# Designing a minibinder for GrpE

The target is the protein GrpE: MFNKKKNNDKEENIMNPENTSENTAENVENTDAPAVETEQATELSAEEKLQAEVQQLNDKYLRLYAEFDNYKRRTQKERVELLQTAGKDVIVSLLPVLDDFNRALKAMETATEVAPVKEGILLVSTKLKNTLAQKGLKDVESINQPFNTDFHEAITNIPAPSEDLKGKVIDEVEKGYTLNDNVIRFAKVVVGA

The starting minibinder: GFKKAFKILKRIADRLMQAFAKIAMKLKKEQEELIEEYRDGDIDDDDFDMELDQLEFEMEILADILEEIADELEDALEEAEDQ

Co-folded model of the target and the binder:
Amino acid sequence: MFNKKKNNDKEENIMNPENTSENTAENVENTDAPAVETEQATELSAEEKLQAEVQQLNDKYLRLYAEFDNYKRRTQKERVELLQTAGKDVIVSLLPVLDDFNRALKAMETATEVAPVKEGILLVSTKLKNTLAQKGLKDVESINQPFNTDFHEAITNIPAPSEDLKGKVIDEVEKGYTLNDNVIRFAKVVVGA
Amino acid sequence: GFKKAFKILKRIADRLMQAFAKIAMKLKKEQEELIEEYRDGDIDDDDFDMELDQLEFEMEILADILEEIADELEDALEEAEDQ
Repeated sequence: MFNKKKNNDKEENIMNPENTSENTAENVENTDAPAVETEQATELSAEEKLQAEVQQLNDKYLRLYAEFDNYKRRTQKERVELLQTAGKDVIVSLLPVLDDFNRALKAMETATEVAPVKEGILLVSTKLKNTLAQKGLKDVESINQPFNTDFHEAITNIPAPSEDLKGKVIDEVEKGYTLNDNVIRFAKVVVGA
Repeated sequence: GFKKAFKILKRIADRLMQAFAKIAMKLKKEQEELIEEYRDGDIDDDDFDMELDQLEFEMEILADILEEIADELEDALEEAEDQ
């Protein structure tokens, strides 16, 4: 797509008893030495036009290449960013099941009579958590951390049990998660006031 | 009791498999809708390829998770049932 600077037109060579080079000259008294200079000037002008056209094509090529490289770089970055959050809907749909495992393990924490079932729940829960972690899932840290709106959503405030817990997360009602450093679920927390 | 603990495990397993089934059905439906939009000319080739790649990647994530845990979940249910 590079056929741009074609002079088409305007030049008319000019004269005619039938031969433009002869006709260009010269009726006008012409002044014949100019014919020789005219041919040299025309030759130099044509060479200068070709060199300018080559330069313009080269500049256009460099601009087009730079635009293509920028488009390619931008597209690759967008694809990398999409892959970093790809699978979000799948992983988010499984978070309630992780919550169920965590609740069951907490409820069974001190019950020794169900150890075979507890062990099975723990094995499956650990396998699921490790698989999701390999996909980039990470827990948000909440308990005893300063409240941070980047990661936490306060559902209520309570009087802090001690001065050093003011402004900190006292309890975690729902665990938060990131996927490849992007928050996909805020932790729902209780904050000390 | 053991019977209560087994019911909890079975309930979690059922919810996990229900979540997989729901996700799989949603992804299949989205794929069918994407193909139909492409056939109708509502999206161009580049948008179709990108959205299809994303759906296929999500399907691979779901399949990988299911493969990693399906045997472990089945073993836990069988072992608990034999108690």

Every structure and binding outcome described here was predicted by computation, and none was measured.

## Helix 2 and the target's K127

After E68->T/I69->W/E72->L, the binder was predicted to hold GrpE far more loosely than the starting design did. Binder E68 had formed a salt bridge with target K127, while I69 lay against target K127 and L128, and E72 against L123 and V124. The variant could not be placed reliably. Losing the charge pair or crowding the interface with tryptophan could each explain that.

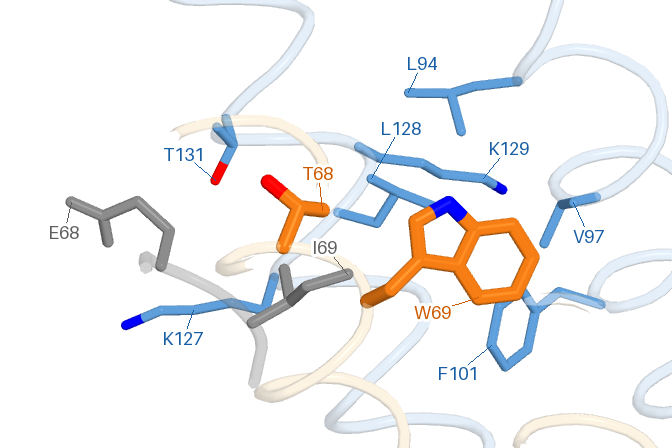
E68->T and I69->W overlaid on the earlier pose near target K127, L128 and T131, with old side chains gray, new ones orange and target residues blue. Throughout, dashed lines are the polar contacts of just the one model drawn; the text goes by what most predictions agree on, which may be fewer bonds.

Introduced into the starting design, I8->E/I69->L/E72->M produced a large loss in predicted binding. All three positions kept their partners, and M72 also reached target K127, so the contacts offer little explanation. One possible cost was placing charged E8 against the target's nonpolar M108.

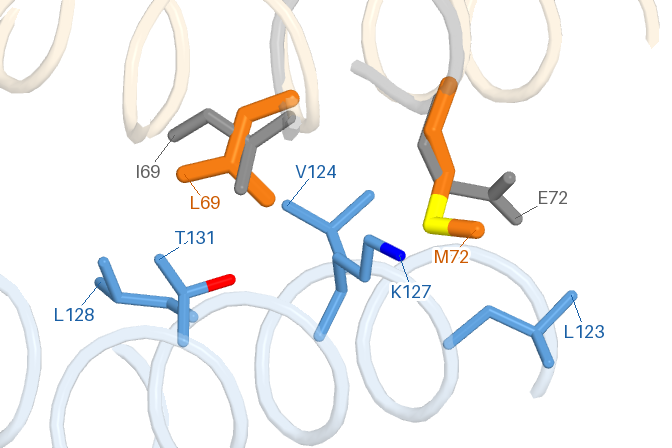
E72->M and I69->L beside target L123, V124, K127 and L128.

## Around the target's R79 and A86

The K22->D/D53->E/E58->S mutant was expected to bind more avidly than the starting design, and it became the current lead. Binder E58 had sat near target D89, a like charge. Serine removed that pairing and hydrogen-bonded to the backbone of target A86. The longer E53 kept the salt bridge to target R79 and also met L83, while position 22 had no lasting contact before or after. Relief of repulsion is a plausible reason for the gain, though no mutation was tested alone.

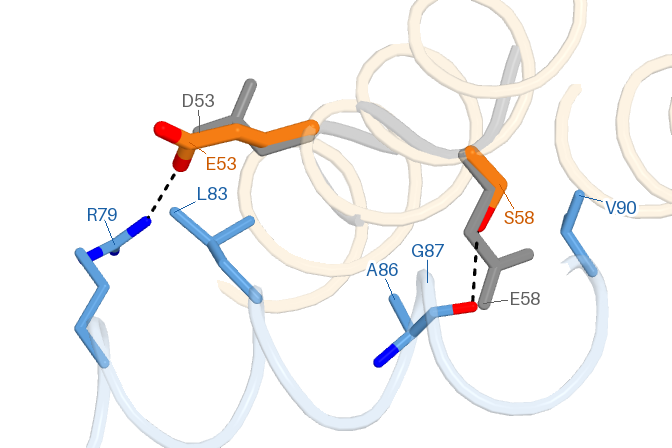
E58->S and D53->E with target R79, L83 and A86.

## The hydrophobic face of both helices

With L16->K/F57->L, the modelled hold on the target was far weaker than the current lead's. Binder L16 had rested on target V97 and F57 on target L83, and the variant had no dependable docked position. Burying lysine against valine is usually costly, though shrinking the aromatic side chain may also have hurt.

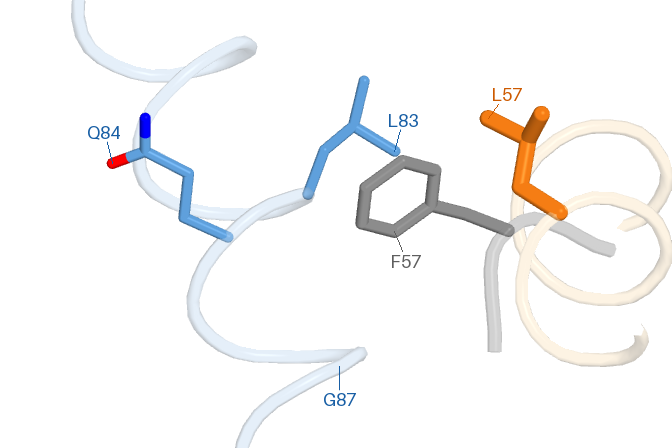
F57->L overlaid on the earlier pose near target L83, Q84 and G87.

A5->L/R15->Y/I65->V also caused a large drop in predicted binding, leaving the binder's placement uncertain. Binder A5 had fitted against target V114 and V117, R15 had paired with target D100, and I65 had nestled among target L94, T131 and L132. Crowding at position 5, a broken salt bridge and looser packing at 65 are all candidate causes.

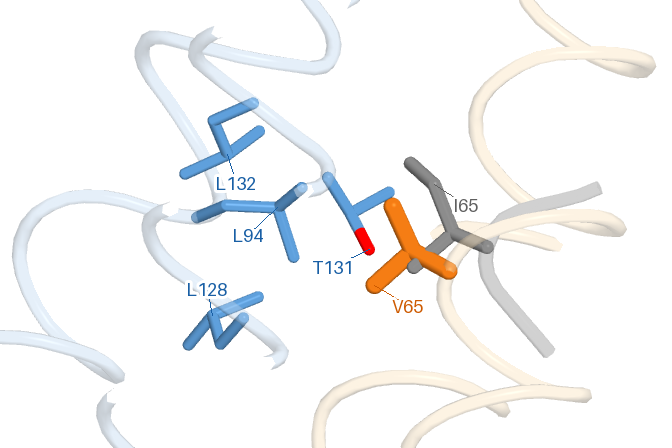
I65->V with target L94, L128, T131 and L132.

The L73->M/Q83->Y mutant was expected to bind about as well as the current lead and was not kept. Binder M73 retained target V124 and stretched to F101, while Y83 met target P116 as glutamine had. The extra reach brought no evident benefit.

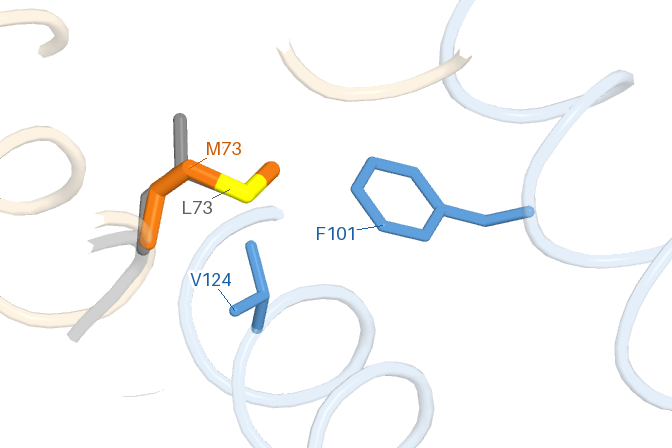
L73->M beside target F101 and V124.

After L9->M/I61->A, the binder was predicted to grip far more loosely than the current lead, and no convincing complex emerged. Binder L9 had touched target V117 and I121, and I61 had covered target G87 and K135. Alanine may have left a gap there, or flexible methionine may have fitted its site less well than leucine.

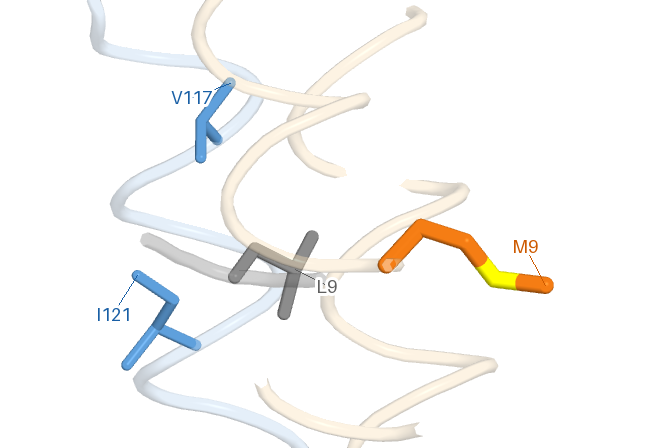
L9->M overlaid on the earlier pose beside target V117 and I121.

I12->L/Q54->Y produced a gain in predicted binding, and both mutations were carried forward. Binder L12 kept target D100 and F101 and added I121, while Y54 extended the contact with target A86 to L82. Elsewhere, binder M50 met target R79 and I8 lost target M108. Better nonpolar coverage at either mutated site could account for the gain.

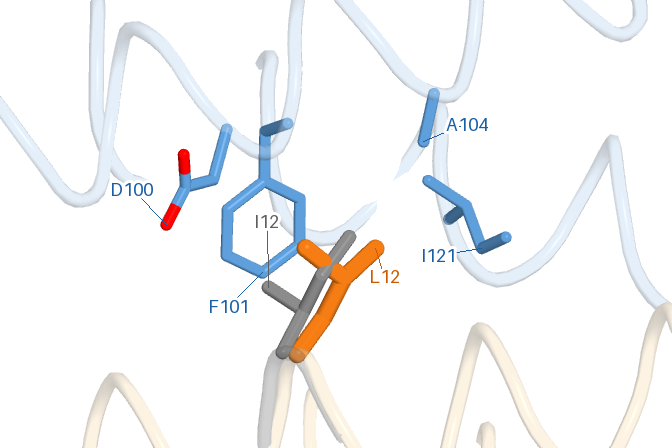
I12->L among target D100, F101, A104 and I121.

## Along helix 2

The D47->E/I61->V/L73->I mutant was expected to match the current lead, which stayed in place. Binder position 47 remained off the interface, and I73 kept target V124. I61 had only grazed target A86, G87 and V90 in this lead, whereas V61 settled against G87 and K135. Similar branched side chains seemed interchangeable at 61 and 73.

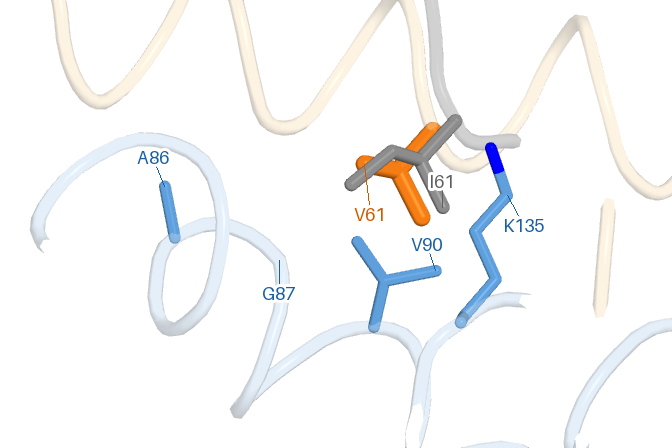
I61->V near target A86, G87, V90 and K135.

After M50->L/I69->V, the computed hold was about as tight as the current lead's, so neither mutation was adopted here. Binder L50 still lay against target R79 and L82, and V69 against target K127 and L128. The smaller side chains apparently covered these surfaces well enough.

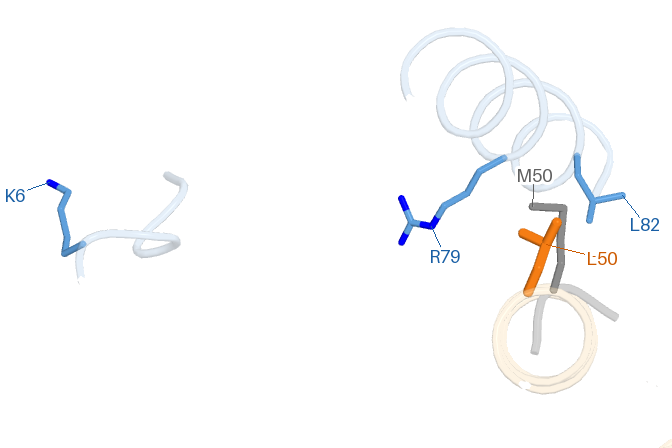
M50->L beside target R79 and L82.

## The edges of the hydrophobic face

Introduced into the current lead, F20->Y/I61->K/A80->L caused a large loss in predicted binding, with no trustworthy placement. The original residues made only glancing contacts: binder F20 with target L94, I61 around target G87 and V90, and A80 with target V117. Even so, a hydroxyl or a charge may have been hard to accommodate beside those nonpolar surfaces.

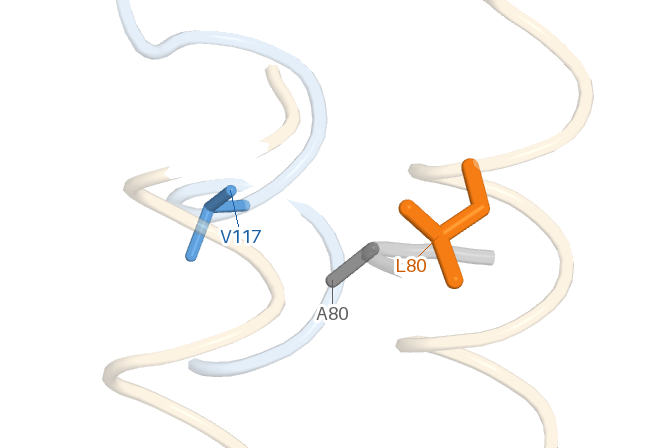
A80->L overlaid on the earlier pose next to target V117.

The A19->Q/D44->Q/E72->I/A80->L mutant was expected to bind much as the current lead did and was set aside. Binder Q19 hydrogen-bonded to the backbone of target S93, I72 added target K127, and L80 met target P116 and V117. Q44 stayed clear. Meanwhile, binder M50, A76 and Q83 lost contacts, perhaps offsetting those additions. Tolerance of L80 here points to Y20 or K61 as the earlier problem.

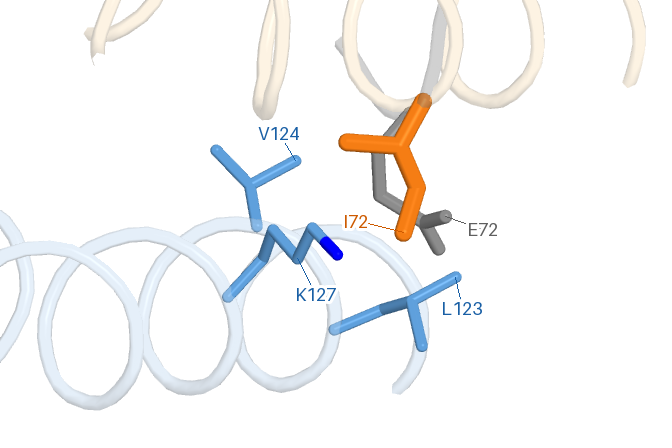
E72->I with target L123, V124 and K127.

With I8->V/D45->E/I69->L/E72->Q, the modelled hold again matched the current lead's, and nothing was kept. Binder V8 brushed target A104 and I121 as isoleucine had, and E45 stayed off the interface. L69 kept its partners, while Q72 added target K127. Since L69 was tolerated and position 72 had accepted both polar and nonpolar residues, E8 became the likeliest cause of the loss in the second variant.

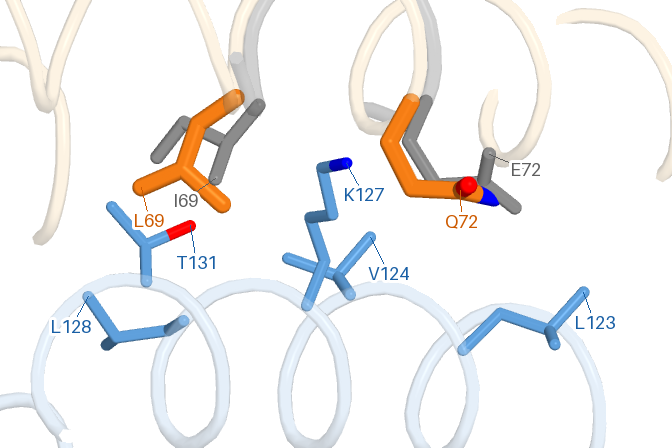
E72->Q and I69->L beside target L123, V124, K127 and L128.

## Helix 1 and the target's V117 and I121

L9->F/D40->N/M50->L/I69->V produced a gain in predicted binding and became the current lead. Binder F9 kept target V117 and I121 and spread across G120 and V124. Glycine has no side chain, so it can leave room on a helix for a flat ring. L50 kept target L82 but lost R79, V69 held its contacts, and N40 made no lasting ones. Because M50->L/I69->V had been neutral, F9 is the likeliest contributor, although it was never separated from D40->N.

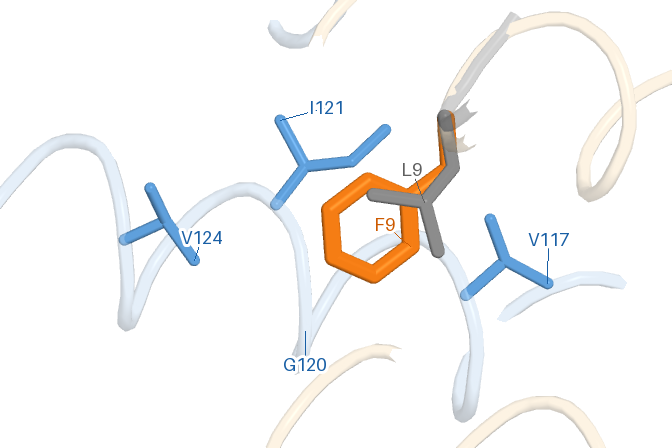
L9->F against target V117, G120, I121 and V124.

The F9->V/L12->P mutant was expected to bind less avidly than the current lead. Binder V9 gave up target G120 and V124 while picking up M108, and P12 traded target I121 for A104. Binder F2 and A5 also slipped off target V117. The smaller valine probably covered the patch less well, and proline may have distorted helix 1.

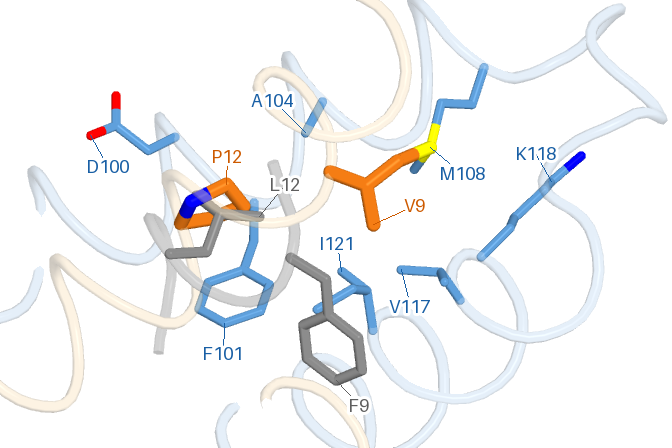
F9->V and L12->P near target F101, A104, M108, V117 and I121.

## Around the target's L82 and T85

After F20->V/Y54->L, the binder was predicted to hold on about as tightly as the current lead, which was retained. Binder V20 lost target L94. Y54 had covered target L82, T85 and A86 and hydrogen-bonded to the T85 backbone, whereas L54 met L82 and L83. New contacts, including a salt bridge from binder E60 to target K135, may have compensated.

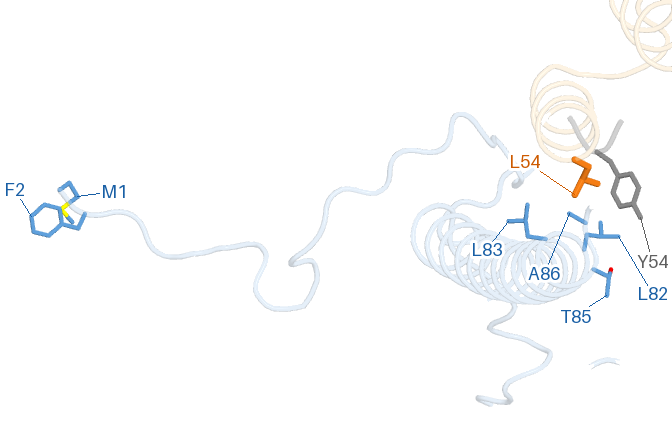
Y54->L near target L82, L83, T85 and A86.

G1->S/E53->D/Y54->Q made no net change to predicted binding and was not adopted. Binder S1 skimmed target V114 as glycine had, D53 kept the salt bridge to target R79 but lost L83, and Q54 only grazed target L82. Undoing two earlier mutations at no evident cost suggests that their companions, particularly S58 and L12, mattered more.

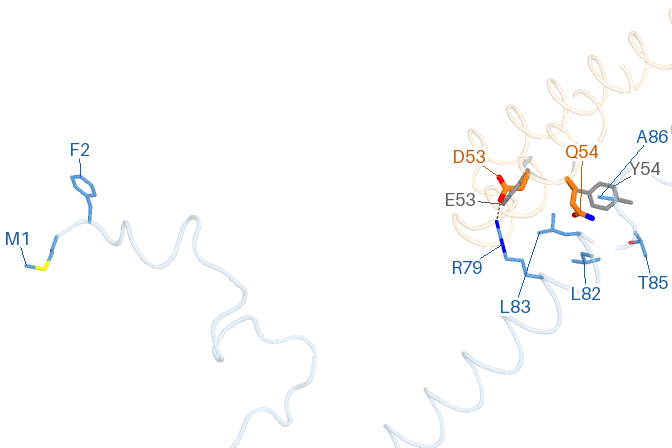
Y54->Q and E53->D with target R79, L82, L83 and T85.

The F6->M/I35->E/E51->K/Y54->E mutant was expected to bind about as well as the current lead and did not replace it. Binder M6 kept target V117, and positions 35 and 51 stayed off the interface. E54 retained only target L82, while binder D46 gained a hydrogen bond to target Y71. Once again, the tyrosine at 54 appeared dispensable.

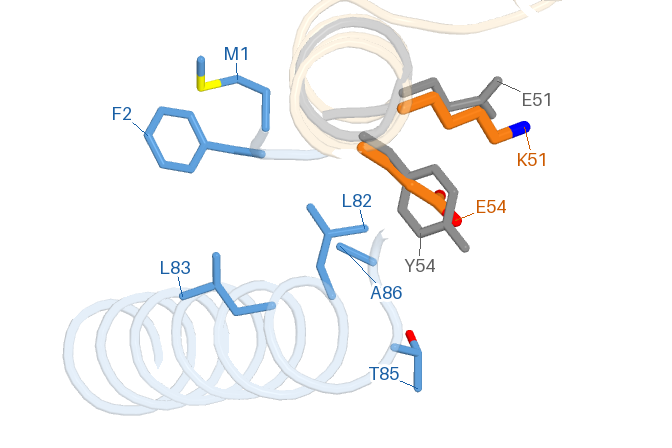
Y54->E and E51->K near target L82, L83, T85 and A86.

## What GrpE wants from a binder

The best design carried L9->F/I12->L/K22->D/D40->N/M50->L/D53->E/Q54->Y/E58->S/I69->V. It was predicted to bind far better than the starting design, with a confidently modelled interface.

Its sequence: GFKKAFKIFKRLADRLMQAFADIAMKLKKEQEELIEEYRNGDIDDDDFDLELEYLEFSMEILADILEEVADELEDALEEAEDQ

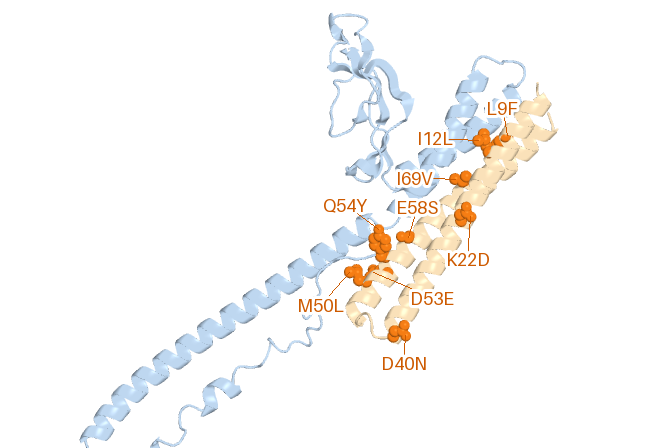
The final complex, with the target pale blue, the binder pale orange and side chains that differ from the start as orange spheres.

The predictions favor a long nonpolar face built from both binder helices. On helix 1, that means an aromatic F9 over target V117, G120, I121 and V124, with L12 and L16 against target F101 and I23 by target V90 and L94. On helix 2, it means F57 at target L83, a branched residue at 61 by target G87, and I65 among target L94, T131 and L132.

Around that face, the favored design paired binder R15 with target D100, an acid at 53 with target R79, D64 with target K135 and E68 with target K127. A small, neutral S58 avoided repulsion from target D89 and hydrogen-bonded to the target backbone, at G87 in the final model. Binder positions 54 and 72 accepted varied chemistry, while 69 and 73 accepted several medium-sized nonpolar residues.

The predictions argue against charges at binder positions 8, 16 and 61, extra bulk at 5, tryptophan at 69, proline at 12, shrinking F9, F57 or I65, trimming 61 to alanine, and removing the R15 or E68 salt bridges. Each appeared alongside other mutations, so these cautions remain inferences.